# An antibody Fv against the general stress protein CsbD

Our starting design was an antibody Fv modelled against CsbD, a general stress protein from Alphaproteobacteria. Every structure here was computed, and each verdict came from a predicted interface score, never from an experiment.

The target: MMNWTDLTKDWSAACERAKRRFPNLRDKDMMRVLKDRKGFEAYLAERHQLTMNEAHEEVEDFLFTEGLNREFSSAALSK

The starting design: VH: EVQLQESGTELVKPGASVKISCKASGYVYTFKYFHWVKQRPEQGLEWIGYINALTGNAKYNEKFKVKATLTADQSSSTAYMQLNSLTSEDSAVYFCKRNVNGKDVIEYWGQGTTLTVSS VL: DIELTQSPSSLSASLGGKVTITCKASQDVSKLHGWYQHKPGKGPRLLIHYADDLEPGIPSRFRGSGSGRDYSFSISNLEGGDIATYYCLQRFIELTFGGGTKLEIK

In silico complex, binder last:
């Protein structure tokens, strides 16, 4: 549902949830590592000592949950 | 303070099955991936697979895809590995491991489970 | 499957000396590479992750380097406690261990 471009258009909206989920992200790296999804997955793997398969699994789940947040917010605004 | 406690040493006959456990205790802050590793003196270390204890998703080394089945019980923080159709090639020490993410990433290993398959 | 070719398979060295172990991956693993120490009767101990990052509590006389397909590991100022088997590891596609290097100190 949500793709990488949608997520990164307004990173500030997702940033705090991302930091809670992925505690070893560094703010100084975000501009560089958010440029593409594979780069971010590799960065998660680096920072959290995950395999690339685990990092991919985490990003898939994060995109899913962020997609739900966007749909919830849209429904609230329609009311 | 994180500990991984594996089940005890097993002596089994060829053709049988065994189920090894790995119980996590202590603070676990983030990812719940349990990895399993086989150790034999002359063959070194081999990765068997991992399981995400939250989702039940497992990934396997192709070599072990038929031999091993990984499961987990989230409520008891325990991961399991079942090994089927045992042969002498399965005699080894089996380790579980996981990472705990916090201020630093710290890797924890179980004490190892020695499996001996003999007739 | 990514193969790791670790060299040498065994080493003998003197106290206070230095050893170097190499590890070549069959493809680029993007520094998702590390080094383990394994002593009999204990679980493996991660020394280095991300090619050159020391784990907390590991002395700086242990050192890793490399990128792409080519990685190396060294121990300086060897101590008796360094007698172990050392494995390289990649975690780019699943996990693969190298064949190991048995270190003896004479």
């Amino acid at each position: 549902m949500m793709n990488w471009t949608d997520l990164t258009k307004d990173w500030s909206a997702a940033c705090e949830r991302a930091k809670r989920r992925f505690p070893n992200l560094r703010d100084k790296d975000m501009m560089r590592v958010l440029k593409d999804r594979k780069g971010f997955e590799a960065y998660l793997a680096e920072r959290h000592q995950l395999t690339m398969n685990e990092a991919h699994e985490e990003v898939e789940d994060f995109l899913f949950t962020e997609g739900l947040n966007r749909e919830f917010s849209s429904a609230a605004l329609s009311k | 303070e994180v500990q991984l406690q594996e089940s005890g040493t097993e002596l089994v006959k060829p053709g049988a099955s065994v189920k090894i456990s790995c119980k996590a205790s202590g603070y676990v802050y983030t990812f719940k991936y349990f990895h399993w590793v086989k150790q034999r003196p002359e063959q070194g270390l081999e990765w068997i697979g991992y399981i995400n204890a939250l989702t039940g998703n497992a990934k396997y080394n192709e070599k072990f895809k038929v031999k091993a089945t990984l499961t987990a019980d989230q409520s008891s923080s325990t991961a399991y590995m079942q090994l089927n159709s045992l042969t002498s090639e399965d005699s080894a020490v089996y380790f579980c491991k996981r990472n705990v993410n916090g201020k630093d990433v710290i890797e924890y290993w179980g004490q190892g489970t020695t499996l001996t398959v003999s007739s | 499957d990514i193969e790791l070719t670790q060299s040498p398979s065994s080493l003998s060295a003197s106290l206070g000396g230095k050893v170097t172990i190499t590890c070549k991956a069959s493809q680029d693993v993007s520094k998702l590479h590390g080094w383990y120490q394994h002593k009999p009767g204990k679980g493996p101990r991660l020394l280095i992750h991300y090619a050159d990052d020391l784990e907390p509590g590991i002395p700086s006389r242990f050192r890793g380097s490399g990128s792409g397909r080519d990685y190396s590991f060294s121990i300086s100022n060897l101590e008796g406690g360094d007698i172990a088997t050392y494995y390289c590891l990649q975690r780019f596609i699943e996990l693969t261990f190298g064949g190991g290097t048995k270190l003896e100190i004479k």

Numbering runs sequentially along each chain. Binder residues carry VH or VL, and all others are the target's.

The Fv straddled the target's Gln49–Leu50–Thr51 loop and its flanking helices. VH CDR-H1 and CDR-H2 faced the acidic Glu54, Glu57 and Glu58, while CDR-H3 reached Asn24, His48 and Gln49. VL covered the stretch from Ala45 to Met52.

## Around the target's central loop

We began with VH F31L plus VL E55D/F92P, a far poorer predicted binder. VH Phe31 had nestled among Phe22, His48, Leu50 and Glu58, VL Glu55 had hydrogen-bonded to Gln49, and VL Phe92 had rested on Met52. With all three shortened, the model could not place the Fv reliably, and no single swap could be blamed.

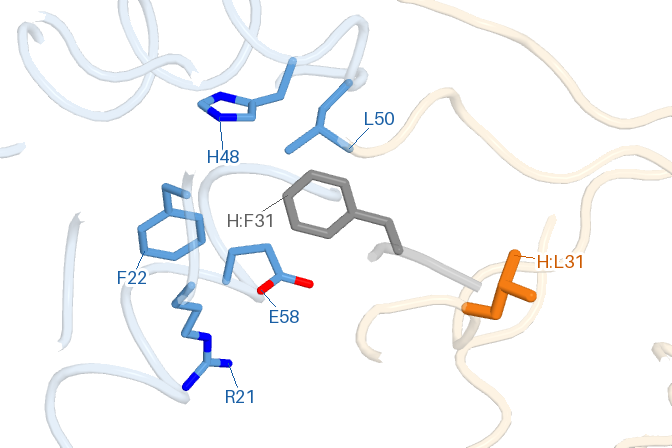
VH F31L beside Phe22, His48, Leu50 and Glu58, with the old side chain gray, the new one orange and target residues blue. Throughout, dashed lines are the polar contacts of just the one model drawn; the text goes by what most predictions agree on, which may be fewer bonds.

VH K103E plus VL V29I/R91A was also far inferior by the score, with no dependable placement. VH Lys103 had only grazed Asn24, and VL Val29 had made no steady contact. VL Arg91, however, had hydrogen-bonded to the backbone of Ala45 and Leu50 and lain against Gln49 and Thr51, making its loss the likeliest cause.

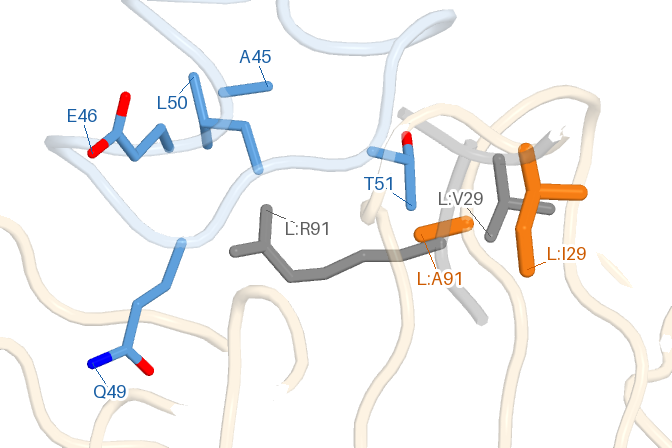
VL V29I/R91A with Ala45, Glu46, Gln49, Leu50 and Thr51.

## The rim of the interface

With VH T55D alone, predicted affinity decreased and the binding position became uncertain. The threonine had just brushed Glu57, so an aspartate there may have repelled that carboxylate.

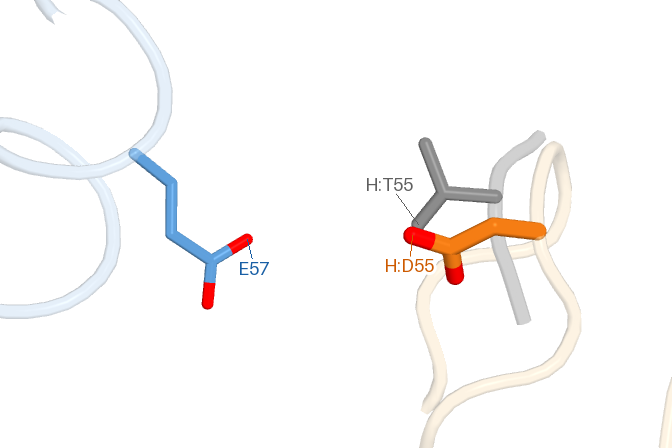
VH T55D next to Glu57.

VH K59N/K103R was a better predicted binder and became the working design. VH Lys59 had lacked a steady partner, whereas the asparagine hydrogen-bonded to Asn53. VH Arg103 skimmed Asn24, as the lysine had. The new bond was a plausible explanation, though the swaps were not separated.

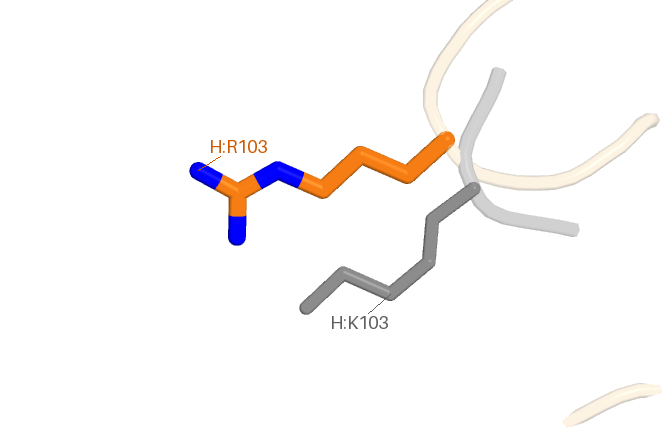
VH K103R, with no target residue near enough to be drawn.

VL Y50E left predicted affinity about level, and we did not keep it. Glutamate lay against Glu46 as tyrosine had, despite the like charge, so this contact apparently did not require a ring.

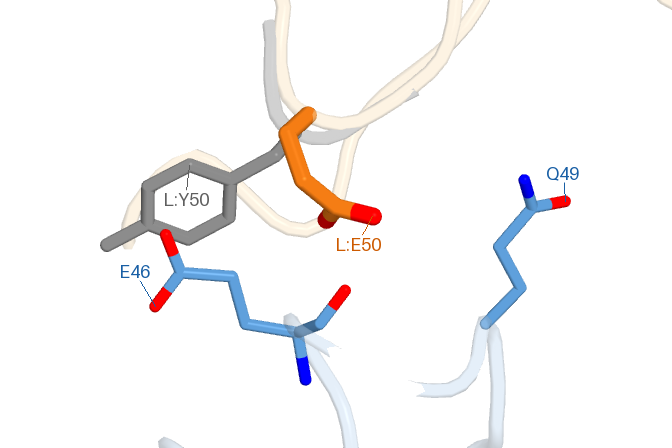
VL Y50E with Glu46 and Gln49.

VH N57F was inferior by the score. The asparagine had lightly touched the target's Glu57, but phenylalanine found no steady partner, and the bond from VH Asn59 to Asn53 disappeared. A bulky ring probably suited this polar edge poorly.

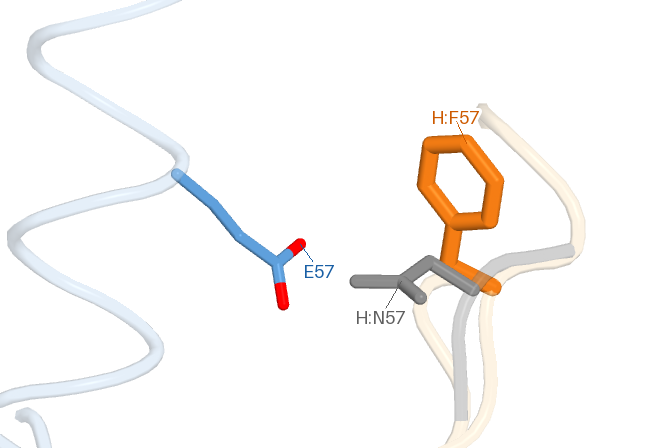
VH N57F near the target's Glu57.

## The helices on either side

Predicted affinity increased with VL F92Y, which joined the working design. Both rings rested on Met52, a good partner for an aromatic face. The added hydroxyl made no evident bond, so the contacts left the gain unexplained.

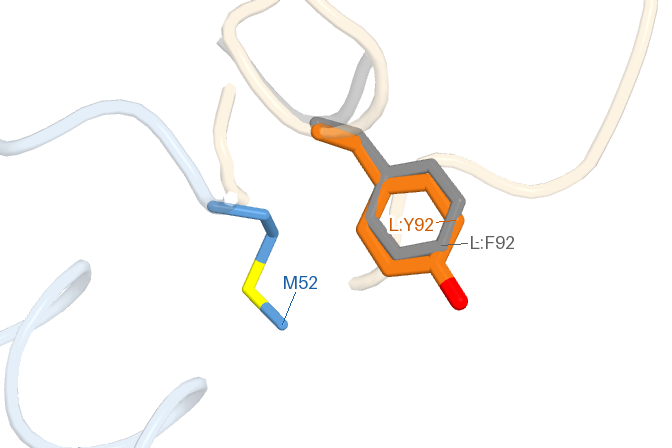
VL F92Y against Met52.

VH Y33N plus VL Y50M gave a poorer predicted binder. VH Tyr33 had spanned Leu50, Glu54, Glu57 and Glu58, hydrogen-bonding to Glu58 and the Glu54 backbone. Asparagine managed only a bond to Glu54, and VH Asn52 lost its bond to Glu57. VL Met50 still met Glu46, pointing to the VH swap as the likelier cost.

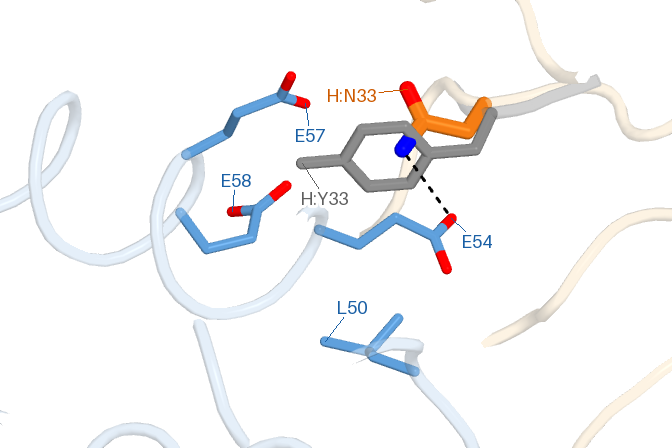
VH Y33N with Leu50, Glu54, Glu57 and Glu58.

Predicted affinity decreased sharply with VL L32V/Y50H. VL Leu32 had touched Ala45 and Met52, but the shorter valine held neither, and VL Tyr92 also let go of Met52. VL His50 stayed against Glu46, so the damage probably came from opening the hydrophobic cluster around the methionine.

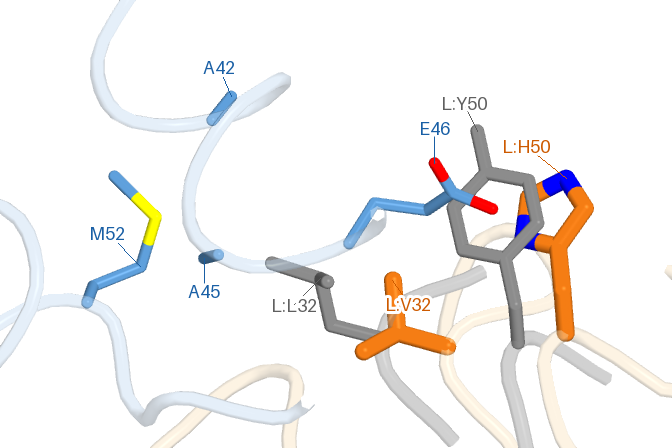
VL L32V/Y50H with Ala42, Ala45, Glu46 and Met52.

The mutant combining VH F31M/N57Y with VL Y50H was inferior by the score. VH Met31 kept His48 and Leu50 but lost the ring's contacts with Phe22 and Glu58. VH Tyr57 merely leaned on Glu57, where asparagine had hydrogen-bonded in the working design. VL His50 retained Glu46, and VH Lys32 gained a salt bridge to Glu58 while approaching the like-charged Arg21. Either VH swap could have been responsible.

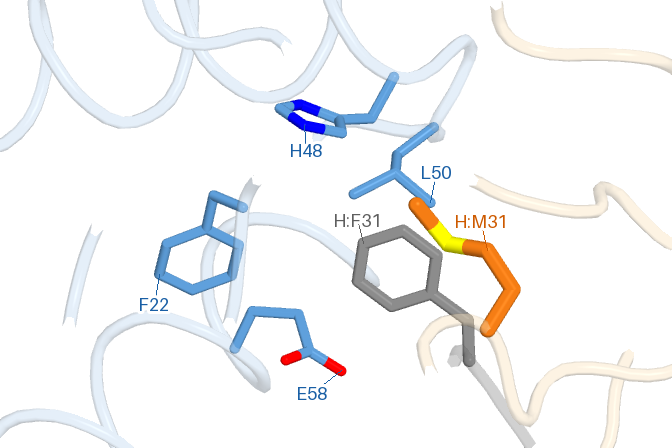
VH F31M with Phe22, His48, Leu50 and Glu58.

## CDR-H3 and the centre of the site

VH N101S/R103K plus VL Y50Q scored about the same, and the working design stood. VH Ser101 only brushed Pro23, where asparagine had fitted more closely, and VH Lys103 still skimmed Asn24. VL Gln50 kept Glu46, while VL His49 gained a hydrogen bond to Gln49. These edge positions seemed tolerant.

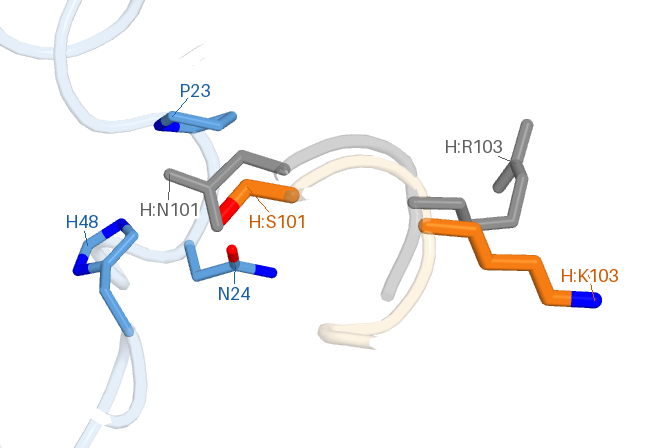
VH N101S/R103K with Pro23, Asn24 and His48.

VH H35N/T55I was a poorer predicted binder. VH Asn35 preserved the histidine's hydrogen bond to Glu54, while VH Ile55 lost the threonine's faint touch on Glu57. Although new bonds formed to Glu58 and the His48 backbone, VL Arg91 lost its bond to Leu50 and VL Tyr92 left Met52. The whole Fv may have shifted slightly.

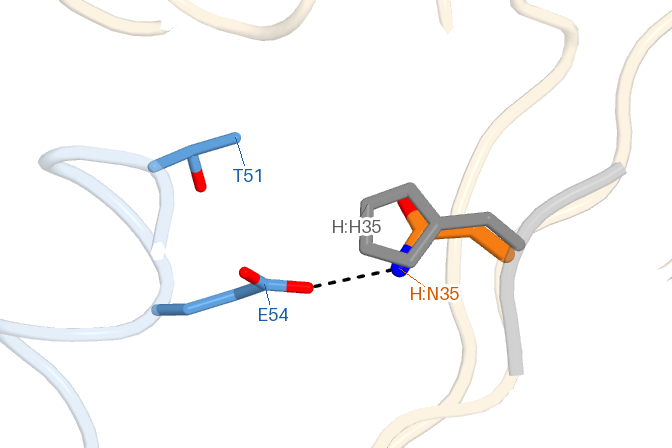
VH H35N with Thr51 and Glu54.

Predicted affinity also decreased with VH N99I plus VL R91S. VH Asn99 had hydrogen-bonded to the Gln49 backbone, which an isoleucine side chain cannot do. VL Ser91 kept only the contact with Thr51, so both swaps gave up bonds to the target's main chain.

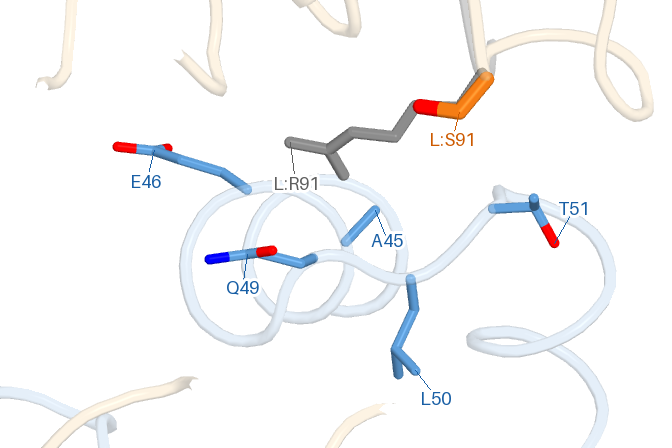
VL R91S, from the double mutant, with Ala45, Glu46, Gln49, Leu50 and Thr51.

VL R91S on its own was inferior by the score too. Serine retained Thr51 and the backbone-to-backbone bond with Met52, but lost Gln49 and the bonds to Ala45 and Leu50. New links elsewhere to Glu58 and Gln49 did not compensate. Arginine's long reach and ability to donate bonds to backbone carbonyls appeared to matter.

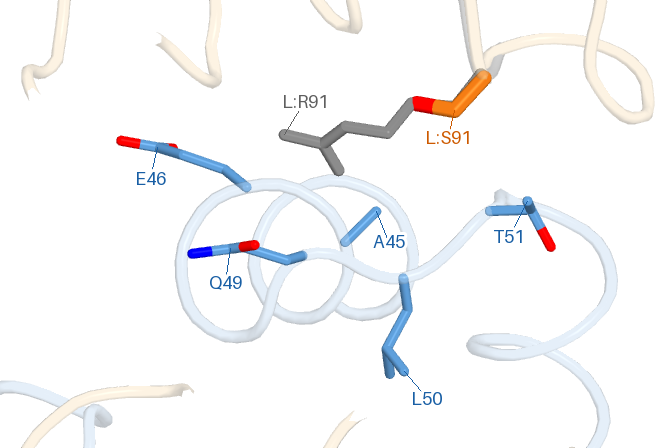
VL R91S alone, with Ala45, Glu46, Gln49, Leu50 and Thr51.

The framework swap VL H49Y produced a far poorer predicted binder. Tyrosine lay against Gln49 just as histidine had, and VL Leu32 even gained Glu46. The contacts did not explain the drop, though the larger ring may have crowded the site.

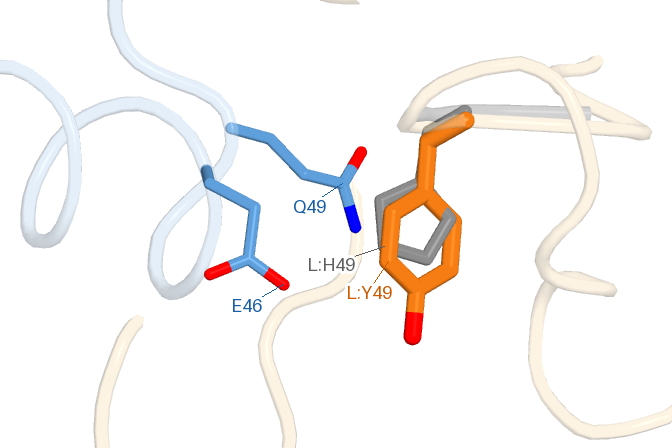
VL H49Y with Glu46 and Gln49.

## The acidic helix and the VL loops

With VH H35R/Y50S, predicted affinity decreased. VH Arg35 formed a salt bridge with Glu54 and a bond to the Gln49 backbone. But VH Tyr50 had covered Asn53, Glu54 and Glu57, hydrogen-bonding to the last, and serine scarcely reached Glu54. VH Asn52 also lost Glu57, and VL Arg91 lost Thr51 and Met52. The new charge pair apparently could not offset those losses.

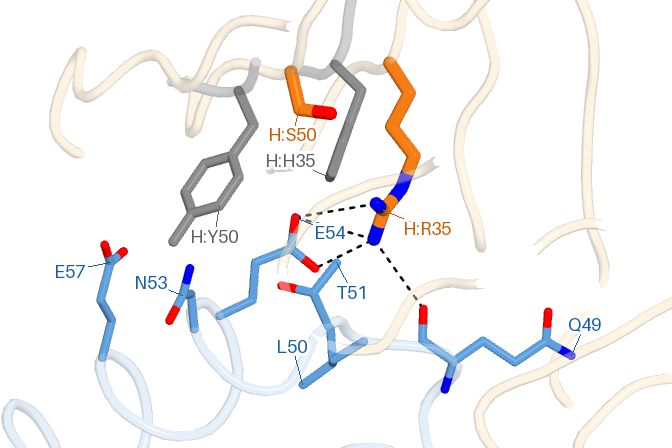
VH H35R/Y50S with Gln49, Leu50, Thr51, Asn53, Glu54 and Glu57.

VL D52S/E55Q/E94Q was superior by the score and became the working design. VL position 52 had no steady contact before or after, and VL Gln55 preserved the hydrogen bond to Gln49. VL Gln94 bonded to Asn53 through its backbone, where glutamate had only grazed Thr51 and Asn53. Shedding three negative charges may have helped against this acidic surface, but no swap was tested alone.

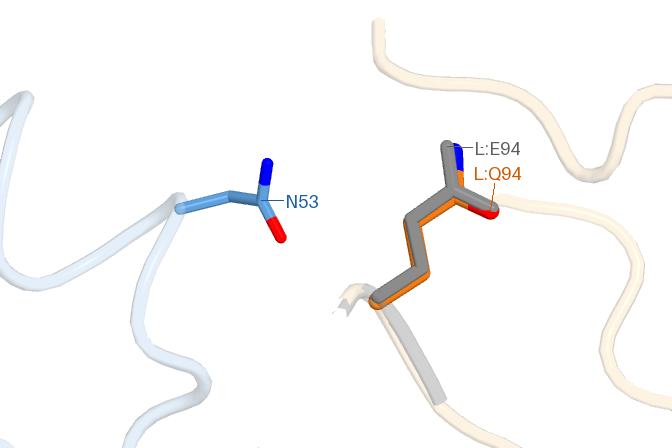
VL E94Q beside Asn53.

VH Y50N/R103K plus VL Y50N was a poorer predicted binder. VH Asn50 bonded to Glu54 but gave up the ring's broad coverage and its bond to Glu57. VH Lys103 lacked the backbone bond to Asn24 that arginine had made in the working design, and VL Gln94 lost Asn53. VL Asn50 added a bond to the Glu46 backbone, leaving the missing VH tyrosine as the main suspect.

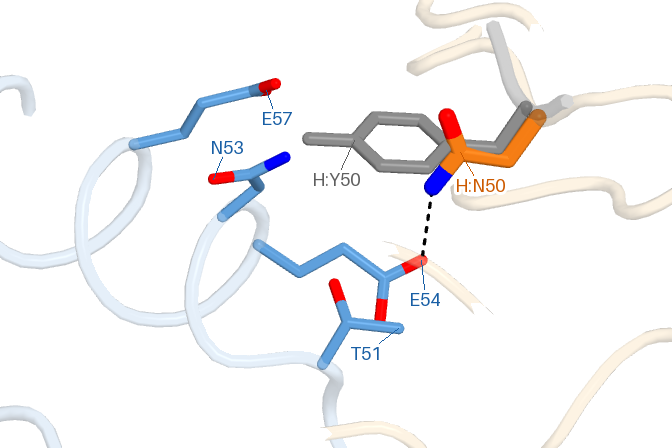
VH Y50N with Thr51, Asn53, Glu54 and Glu57.

## What this surface of CsbD asks for

The best design carried VH K59N/K103R and VL D52S/E55Q/F92Y/E94Q, and was a far better predicted binder than the start. Its interface was modelled confidently, although the earlier bond from VH Asn59 to Asn53 was no longer evident.

The final design: VH: EVQLQESGTELVKPGASVKISCKASGYVYTFKYFHWVKQRPEQGLEWIGYINALTGNANYNEKFKVKATLTADQSSSTAYMQLNSLTSEDSAVYFCKRNVNGRDVIEYWGQGTTLTVSS VL: DIELTQSPSSLSASLGGKVTITCKASQDVSKLHGWYQHKPGKGPRLLIHYASDLQPGIPSRFRGSGSGRDYSFSISNLEGGDIATYYCLQRYIQLTFGGGTKLEIK

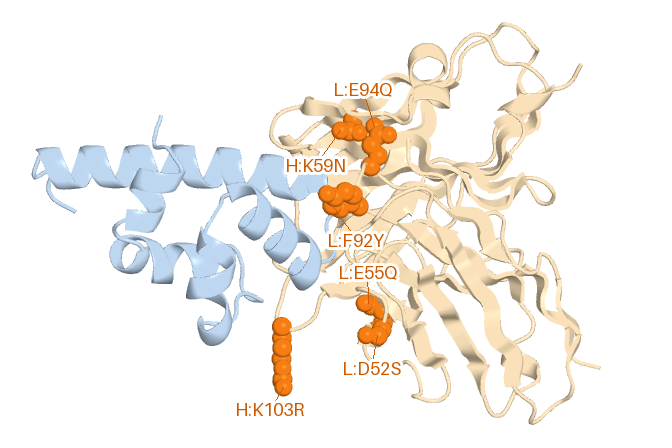
The final complex, with the target pale blue, the binder pale orange and side chains that differ from the start as orange spheres.

At the centre, the predictions favored arginine at VL 91 to bond with the target's backbone, and histidine over tyrosine at VL 49. Around Met52, they favored tyrosine at VL 92 and, apparently, the full reach of VL Leu32.

Evidence from combined swaps supported tyrosines at VH 33 and 50, offering both a broad ring and a hydroxyl to the acidic helix. It also supported keeping VH Phe31 against His48 and Leu50, VH His35 at Glu54 and VH Asn99 at the Gln49 backbone. Neutral polar residues at VL 52, 55 and 94 were favored as a group, while VL 50 and VH 101 and 103 allowed some variation.

The predictions argued against aspartate at VH 55, aromatic bulk at VH 57, and shortening the central side chains, even when a new hydrogen bond or salt bridge appeared in exchange.